The surface this nanobody covers, on a bacterial nucleotidyltransferase domain-containing protein, is built mainly from helices and a neighboring stretch of strand. It offers aromatic rings to lean against, exposed backbone for hydrogen bonding, and side chains of both charges.

Target sequence: MKRSNEHIKSKVKQILETVAPNARILLYGSRARGDAKSDSDWDLLVILNKEKIEPSDYELISYPIYELGWEIGEQFSVKLYSKAEWKKRSFTPFYKNVEREAVIL

Starting nanobody: QVQLQESGGGLVQAGGSLRLSCAASGRLVLVQLMGWFRQAPGKEREFVAAVRWRGGSTYYADSVKGRFTISRDNAKNTVFLQMNSLKPEDTAVYYCAGANQDDEDHLPEDYLYWGKGTQVTVSS

Backbone model:
Amino acid sequence: MKRSNEHIKSKVKQILETVAPNARILLYGSRARGDAKSDSDWDLLVILNKEKIEPSDYELISYPIYELGWEIGEQFSVKLYSKAEWKKRSFTPFYKNVEREAVIL
Amino acid sequence: QVQLQESGGGLVQAGGSLRLSCAASGRLVLVQLMGWFRQAPGKEREFVAAVRWRGGSTYYADSVKGRFTISRDNAKNTVFLQMNSLKPEDTAVYYCAGANQDDEDHLPEDYLYWGKGTQVTVSS
């Protein structure tokens, strides 16, 4: 059975507040726009308050979200950036799309 | 943690074909994207092709689109690059690369794992 979108957002926020305190958590893509299909990915952007992403961040932050996905039957796409790394991408179409459509969780 | 090993490179005549393989091992649960970059002497490493683990979406550089095909065998943790209609301009060291997140820009700095490379030489 599919859980409600609000329940899923709440679970994501709960996990990320534990594993990545003070991170900015953004939902983008079709789930943020409101045109998602039932099998659409949950596109998540997590901006860490640090200078550089470290290899351990994927294990500590991304992996628990993928585990949630396996548990509840949802597909997550997690992108991690540091604050500095995200700023450097401001010229890209992806950055501009996120700035236009993202929802803060 | 993740090791990538390329094979299948070699010397081939223009118009010919080669198939590259990249075997992945180690902690693969976080890998979301696998692909190929290439580097000709004196040039920057450039994106060639990538495939998503989930869904199997593929990405190609414009210079290889229609000639190269990327595929994967997830049961064997292997990615393939079928290179057809090869040109002398395709001569390069080809690197297998992997990332822990999907990427729309395919910049080398967004890929975390790299093989040692395999030489492809296309003679005229």

Residues are numbered sequentially along each chain, not by an antibody scheme. Every structure and outcome here is a computed prediction about the interface, not a measurement.

At the start, the binder's CDR1 loop lies along the target helix carrying Y58, E59, Y63, Y66 and W70. CDR2 reaches target D41, while CDR3 spans target Y58, K79, L80, R89 and F94. Each step makes one or more swaps in the binder and is compared with the reference, the best design so far.

What does D105S do in CDR3?

Result: The swap is disfavored by the calculation. Binder D105 forms a salt bridge with target R89, and with serine there the nanobody cannot be placed reliably. Serine is shorter and uncharged, so losing the charge pair is the likely cause. The starting design remains the reference.

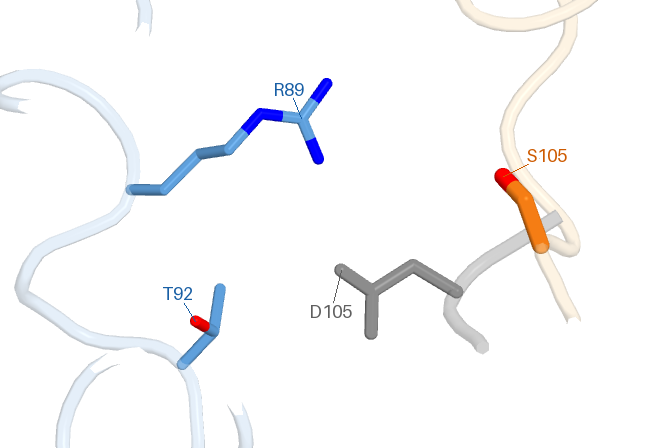
D105S is laid onto the earlier pose near target R89 and T92, with the old side chain gray, the new one orange and target residues blue. In every panel, a dashed line is a polar contact in that particular model; the text counts only contacts that most of the models share.

Does V29I, one extra carbon in CDR1, make a difference?

Result: The prediction is about level, and valine stays. Binder V29 rests against target Y63 and W70, whereas isoleucine touches only Y63. This aromatic patch seems to accept either branched hydrophobic residue, with no reward for the larger one.

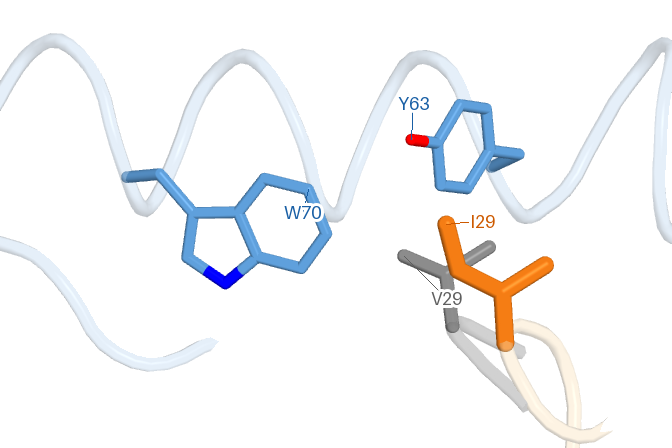
V29I is shown beside target Y63 and W70.

How does R27Y+R54L, replacing arginines in CDR1 and CDR2, fare?

Result: The pair comes out roughly even and is not kept. Binder R27 makes a salt bridge with target E59, and tyrosine offers a hydrogen bond to the same residue, which may compensate. Binder position 54 has no lasting contact here as either arginine or leucine.

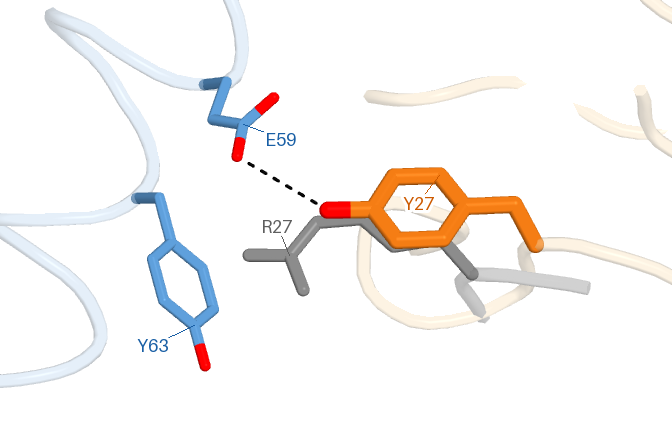
R27Y appears with target E59 and Y63.

What about R27K on its own?

Result: Predicted binding is essentially unchanged, so the reference stands. Lysine preserves the salt bridge to target E59, suggesting that this contact does not depend on arginine's particular shape.

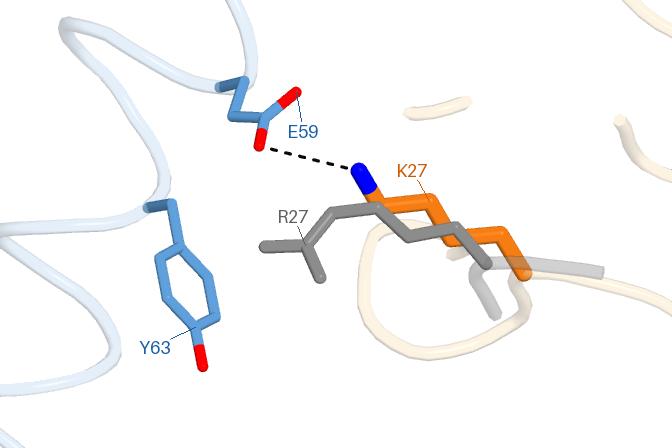
R27K is drawn next to target E59 and Y63.

What follows from R52I+Q101F, which puts hydrophobic residues in CDR2 and CDR3?

Result: The variant comes out far behind in the prediction and is dropped. In the reference, binder R52 pairs with target D41, while binder Q101 lies against target Y58 and K79 and hydrogen-bonds to the backbone of L80. The variant has no dependable bound arrangement. Neither new side chain can supply those polar interactions, although this step cannot divide the blame.

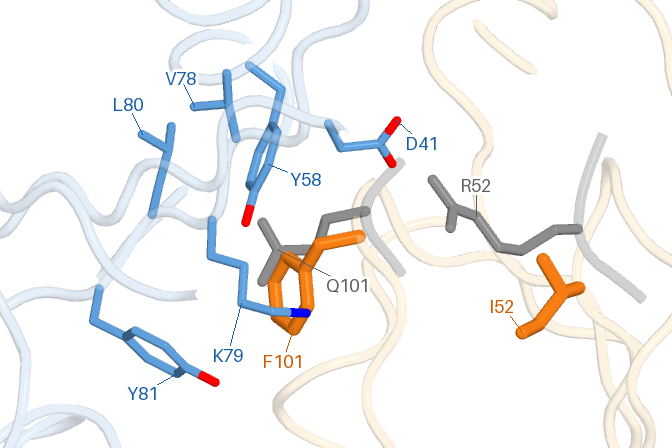
Q101F and R52I are shown with target D41, Y58 and V78 through Y81.

How does the calculation treat L30V+D102Q?

Result: It strongly disfavors the pair, and the reference holds. Binder L30 nestles among target Y58, E59 and Y63, while binder D102 only grazes target K79. The shorter valine may fail to fill the space along the helix, but a charge is removed too, and the variant's placement is too uncertain to check either idea.

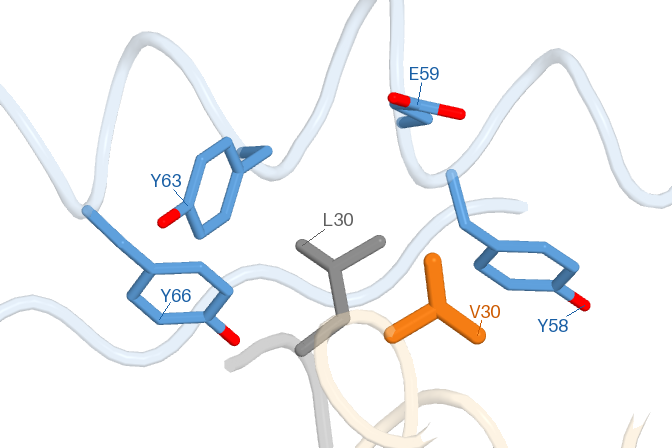
L30V is seen among target Y58, E59, Y63 and Y66.

What happens with the aromatic swaps R54Y+Q101W?

Result: Together they are predicted to weaken binding greatly, and neither is kept. No trustworthy complex emerges. Binder R54 has no stable partner in the reference, so suspicion falls mainly on binder position 101, where a bulky indole may not fit the site in which glutamine bonds to the target L80 backbone.

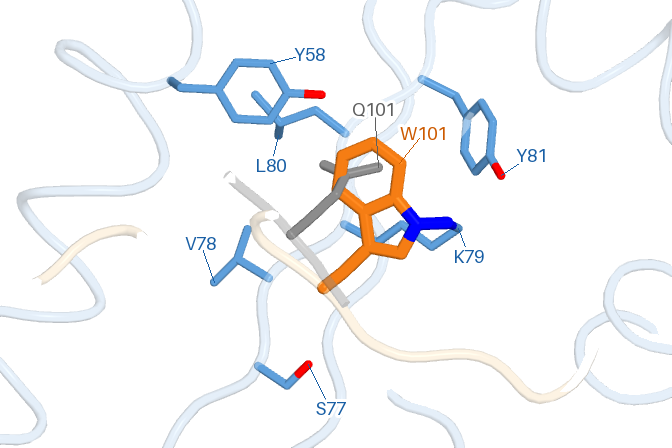
Q101W is pictured with target Y58 and S77 through Y81.

Where does L30V+N100D land?

Result: It lands far behind in the prediction and is set aside. Binder L30 and N100 both touch target Y58 in the reference, and the variant finds no convincing position. Aspartate could be costly beside an aromatic face, where its charge may be shielded from water. L30V is again suspect, though again it is not tested alone.

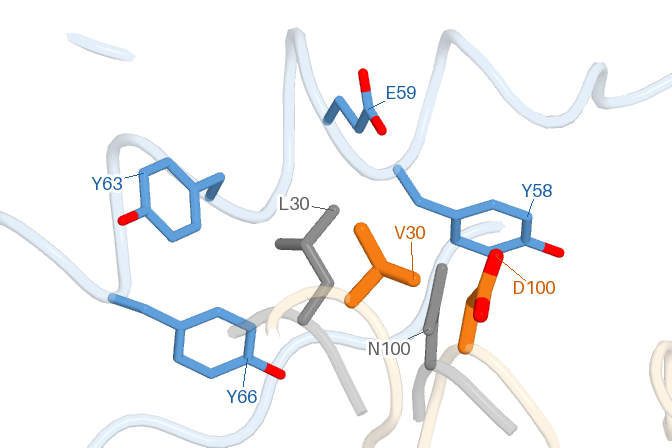
L30V and N100D appear alongside target Y58, E59, Y63 and Y66.

What does Q101N, shortening the side chain by one carbon, do?

Result: The swap is favored by the calculation and enters the reference. Asparagine retains the hydrogen bond to the target L80 backbone and the contact with target K79, while the contact with target Y58 drops out of this model. A shorter amide may make the same bond with less flexibility to give up, though the contacts alone do not explain the gain.

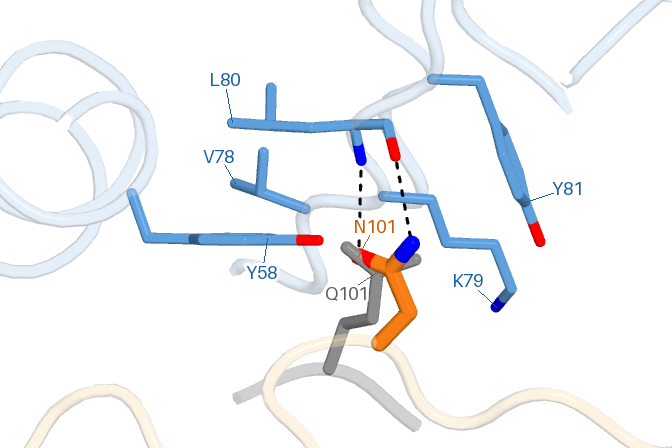
Q101N is shown beside target Y58 and V78 through Y81.

How does N100W+D110W compare with this reference?

Result: The calculation heavily disfavors it, so neither tryptophan is kept. Binder N100 touches target Y58 and binder D110 forms a salt bridge with target R89, but the variant cannot be positioned with confidence. Crowding, the lost charge pair, or both could be responsible.

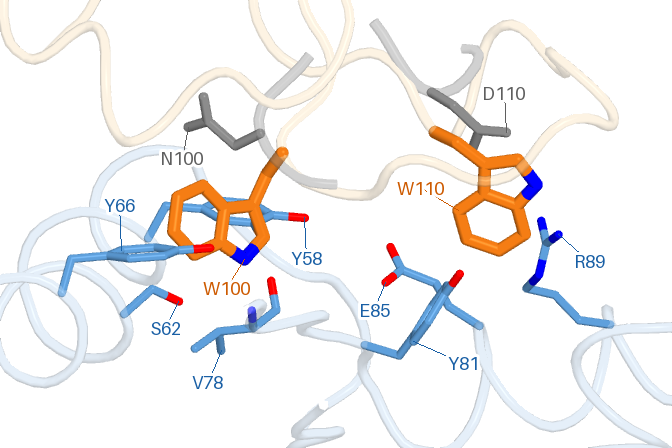
N100W and D110W are drawn with target residues including Y58, Y81, E85 and R89.

What comes of N100M+L112F in CDR3?

Result: The pair is predicted to strengthen binding, and both swaps join Q101N in the reference. The old residues each lean on target Y58, and the new ones each reach target P55 as well. Binder D103 also gains a contact with target Y81. Flexible methionine and flat phenylalanine plausibly cover the proline and tyrosine rings more fully, but their separate contributions are unknown.

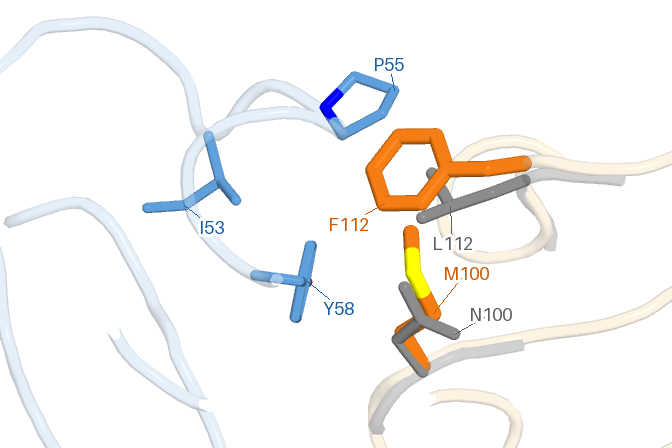
N100M and L112F are shown with target I53, P55 and Y58.

Does L107Y+Y113H change the picture?

Result: It comes out ahead in the prediction and becomes the reference. Binder L107 has no regular partner, whereas tyrosine lies against target K88, and binder E109 gains a salt bridge to that lysine. At binder position 113, histidine gives up a faint touch on target P55. Engaging both the hydrocarbon stem and the charged tip of K88 may explain the gain, though neither swap is isolated.

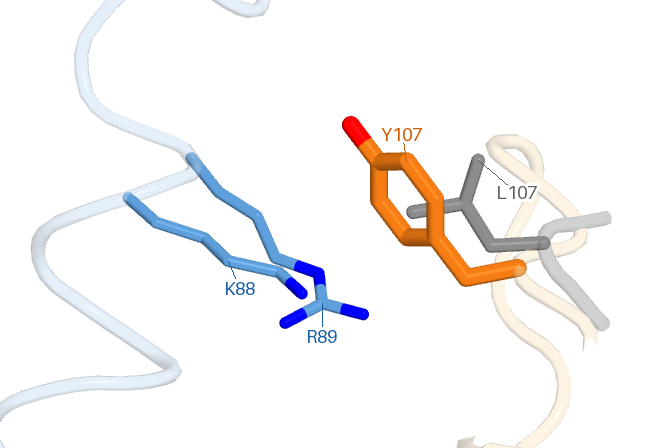
L107Y is pictured near target K88 and R89.

Back in CDR1, what is the effect of R27H+L30M?

Result: Binding is predicted to weaken sharply, and the reference stays. Histidine only brushes target E59 and Y63, losing arginine's salt bridge to E59. Binder L30 by now contacts target Y58, E59, S62, Y63 and Y66, and methionine keeps all but S62. Since uncharged tyrosine is tolerated at binder position 27 in an earlier step, the cost may lie in losing any firm bond to E59, in methionine's different shape, or in both.

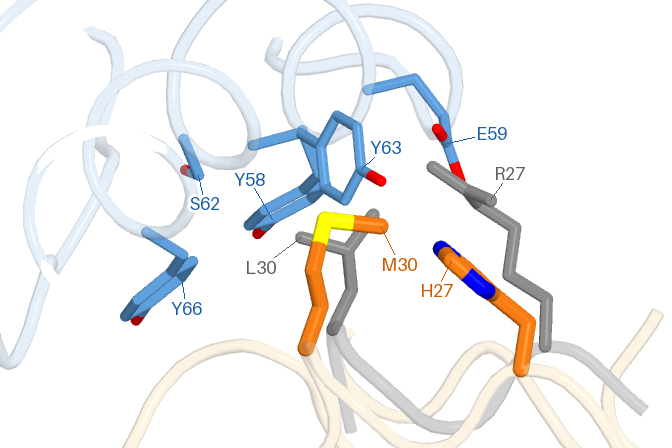
L30M and R27H appear with target Y58, E59, S62, Y63 and Y66.

What does the calculation make of L33M+R52K?

Result: It finds little difference, and the swaps are not carried forward. Neither position holds a persistent target contact before or after, since binder R52 no longer pairs with target D41 in this reference. Elsewhere, binder Q32 picks up target Y66 and binder D102 hydrogen-bonds to target S77, a reminder that added contacts need not improve a design.

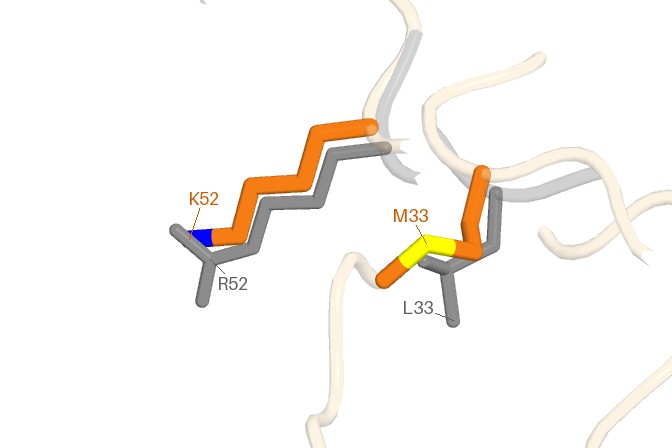
R52K and L33M are shown with no target residue near enough to draw.

How does H106F in CDR3 turn out?

Result: The prediction hardly moves, and histidine remains. Neither ring engages the target consistently, which probably explains the indifference even though the neighboring binder residues D105 and Y107 do make contacts.

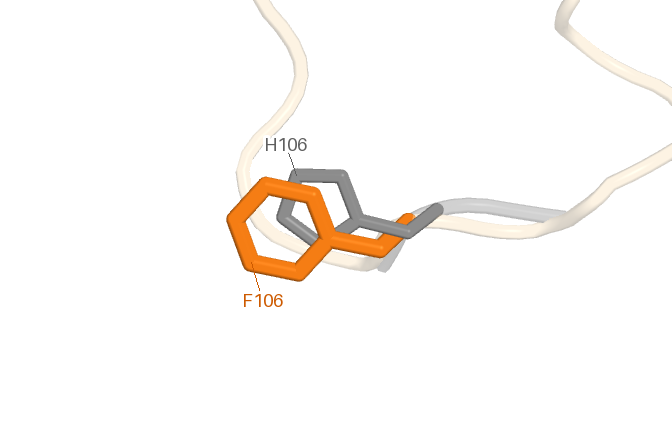
H106F is shown without target residues, as none lies close enough.

What happens when D103E+D105L alters the acidic stretch of CDR3?

Result: The variant falls far behind in the prediction and is discarded. Binder D103 rests on and hydrogen-bonds to target Y81, and both aspartates form salt bridges with target R89. Afterward, E103 lies against target K79 and F94, and L105 has no steady partner. Binder N101 loses target Y58, K79 and the L80 backbone bond, bonding to Y81 instead. New contacts from binder E104 to target Y81 and R89 apparently do not make up for this rearrangement.

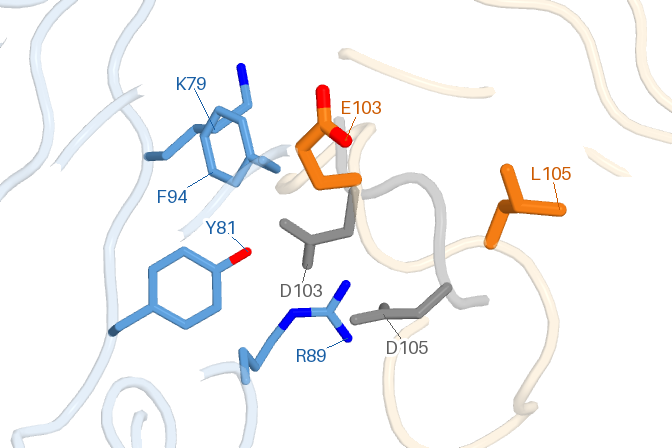
D103E and D105L are drawn with target K79, Y81, R89 and F94.

What does N101V do by itself?

Result: It is strongly disfavored by the calculation, so asparagine stays. In the reference, binder N101 touches target Y58 and K79 and bonds to the L80 backbone, while the valine variant yields no reliable complex. Valine is similar in size but branches near the backbone and has no polar group. Alongside the earlier aromatic swaps, this suggests that the site needs a hydrogen-bonding side chain and that small size is not enough.

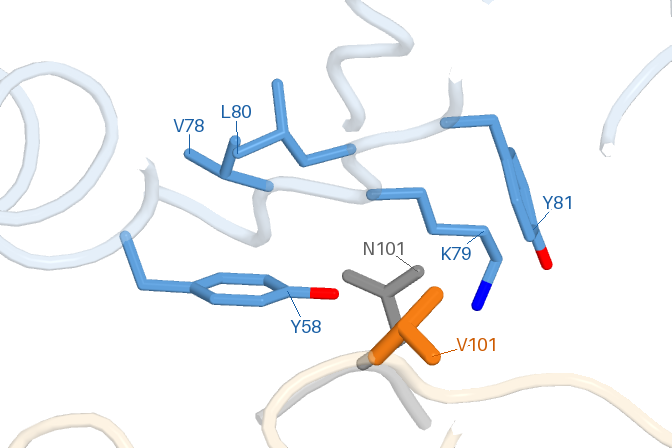
N101V is seen beside target Y58 and V78 through Y81.

Where does R27N+M100F stand?

Result: It comes out behind in the prediction, leaving the reference in place. Asparagine loses the link to target E59, probably for lack of reach. Phenylalanine keeps target Y58 but misses P55, which the more pliable methionine touches. Either loss could account for the decline.

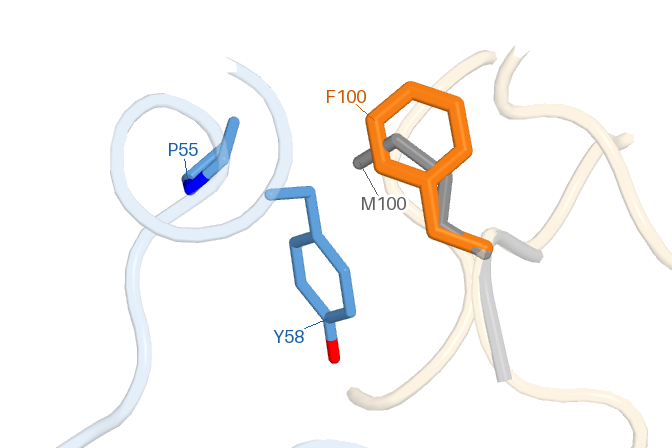
M100F is shown with target P55 and Y58.

How does D103W+F112L fare?

Result: The pair is predicted to weaken binding severely and is not adopted. It removes the binder aspartate that engages target Y81 and R89, and returns binder position 112 to leucine, which earlier reaches target Y58 but not P55. With no credible placement for the variant, the share owed to each swap is unclear.

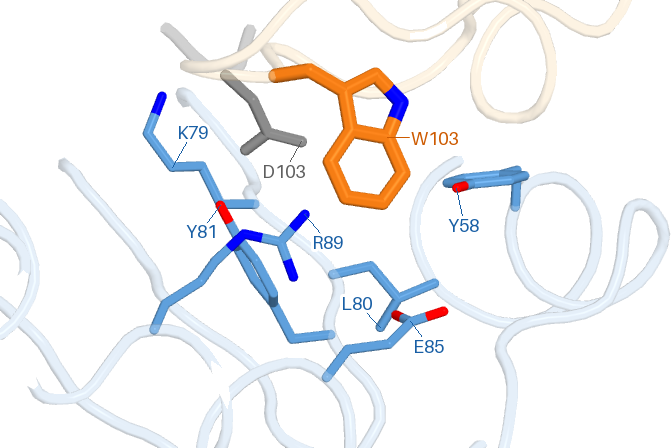
D103W appears among target Y58, K79, L80, Y81, E85 and R89.

The best design overall carries N100M+Q101N+L107Y+L112F+Y113H, all in CDR3. It comes out far ahead of the start in the prediction, and its modelled interface is moderately confident.

Final nanobody: QVQLQESGGGLVQAGGSLRLSCAASGRLVLVQLMGWFRQAPGKEREFVAAVRWRGGSTYYADSVKGRFTISRDNAKNTVFLQMNSLKPEDTAVYYCAGAMNDDEDHYPEDYFHWGKGTQVTVSS

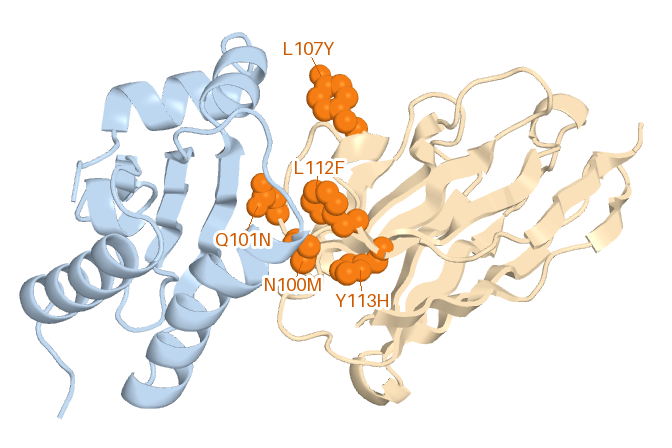
The whole final complex is shown with the target pale blue, the binder pale orange and the side chains that differ from the start as orange spheres.

For this target, the predictions favor hydrophobic cover along the aromatic helix. Binder M100 and F112 share target P55 and Y58, leucine at binder position 30 fills the stretch from target Y58 to Y66, and valine or isoleucine at position 29 meets target Y63. Beside them, binder position 27 does best with a side chain long enough to bond to target E59, such as arginine, lysine or tyrosine.

At the strand, the predictions favor an amide at binder position 101, preferably asparagine, to bond to the target L80 backbone. They also favor aspartates at binder positions 103, 105 and 110 around target R89, with binder Y107 and E109 meeting target K88. Binder positions 33, 52, 54 and 106 look more permissive, although R54 pairs with target D41 in the final model.

The clearest things to avoid, each shown by a single swap, are valine in place of the amide at binder position 101 and loss of the aspartate at 105. Paired swaps add more tentative warnings against replacing binder L30, shortening position 27 to histidine or asparagine, and putting bulky aromatics at 100, 101, 103 or 110.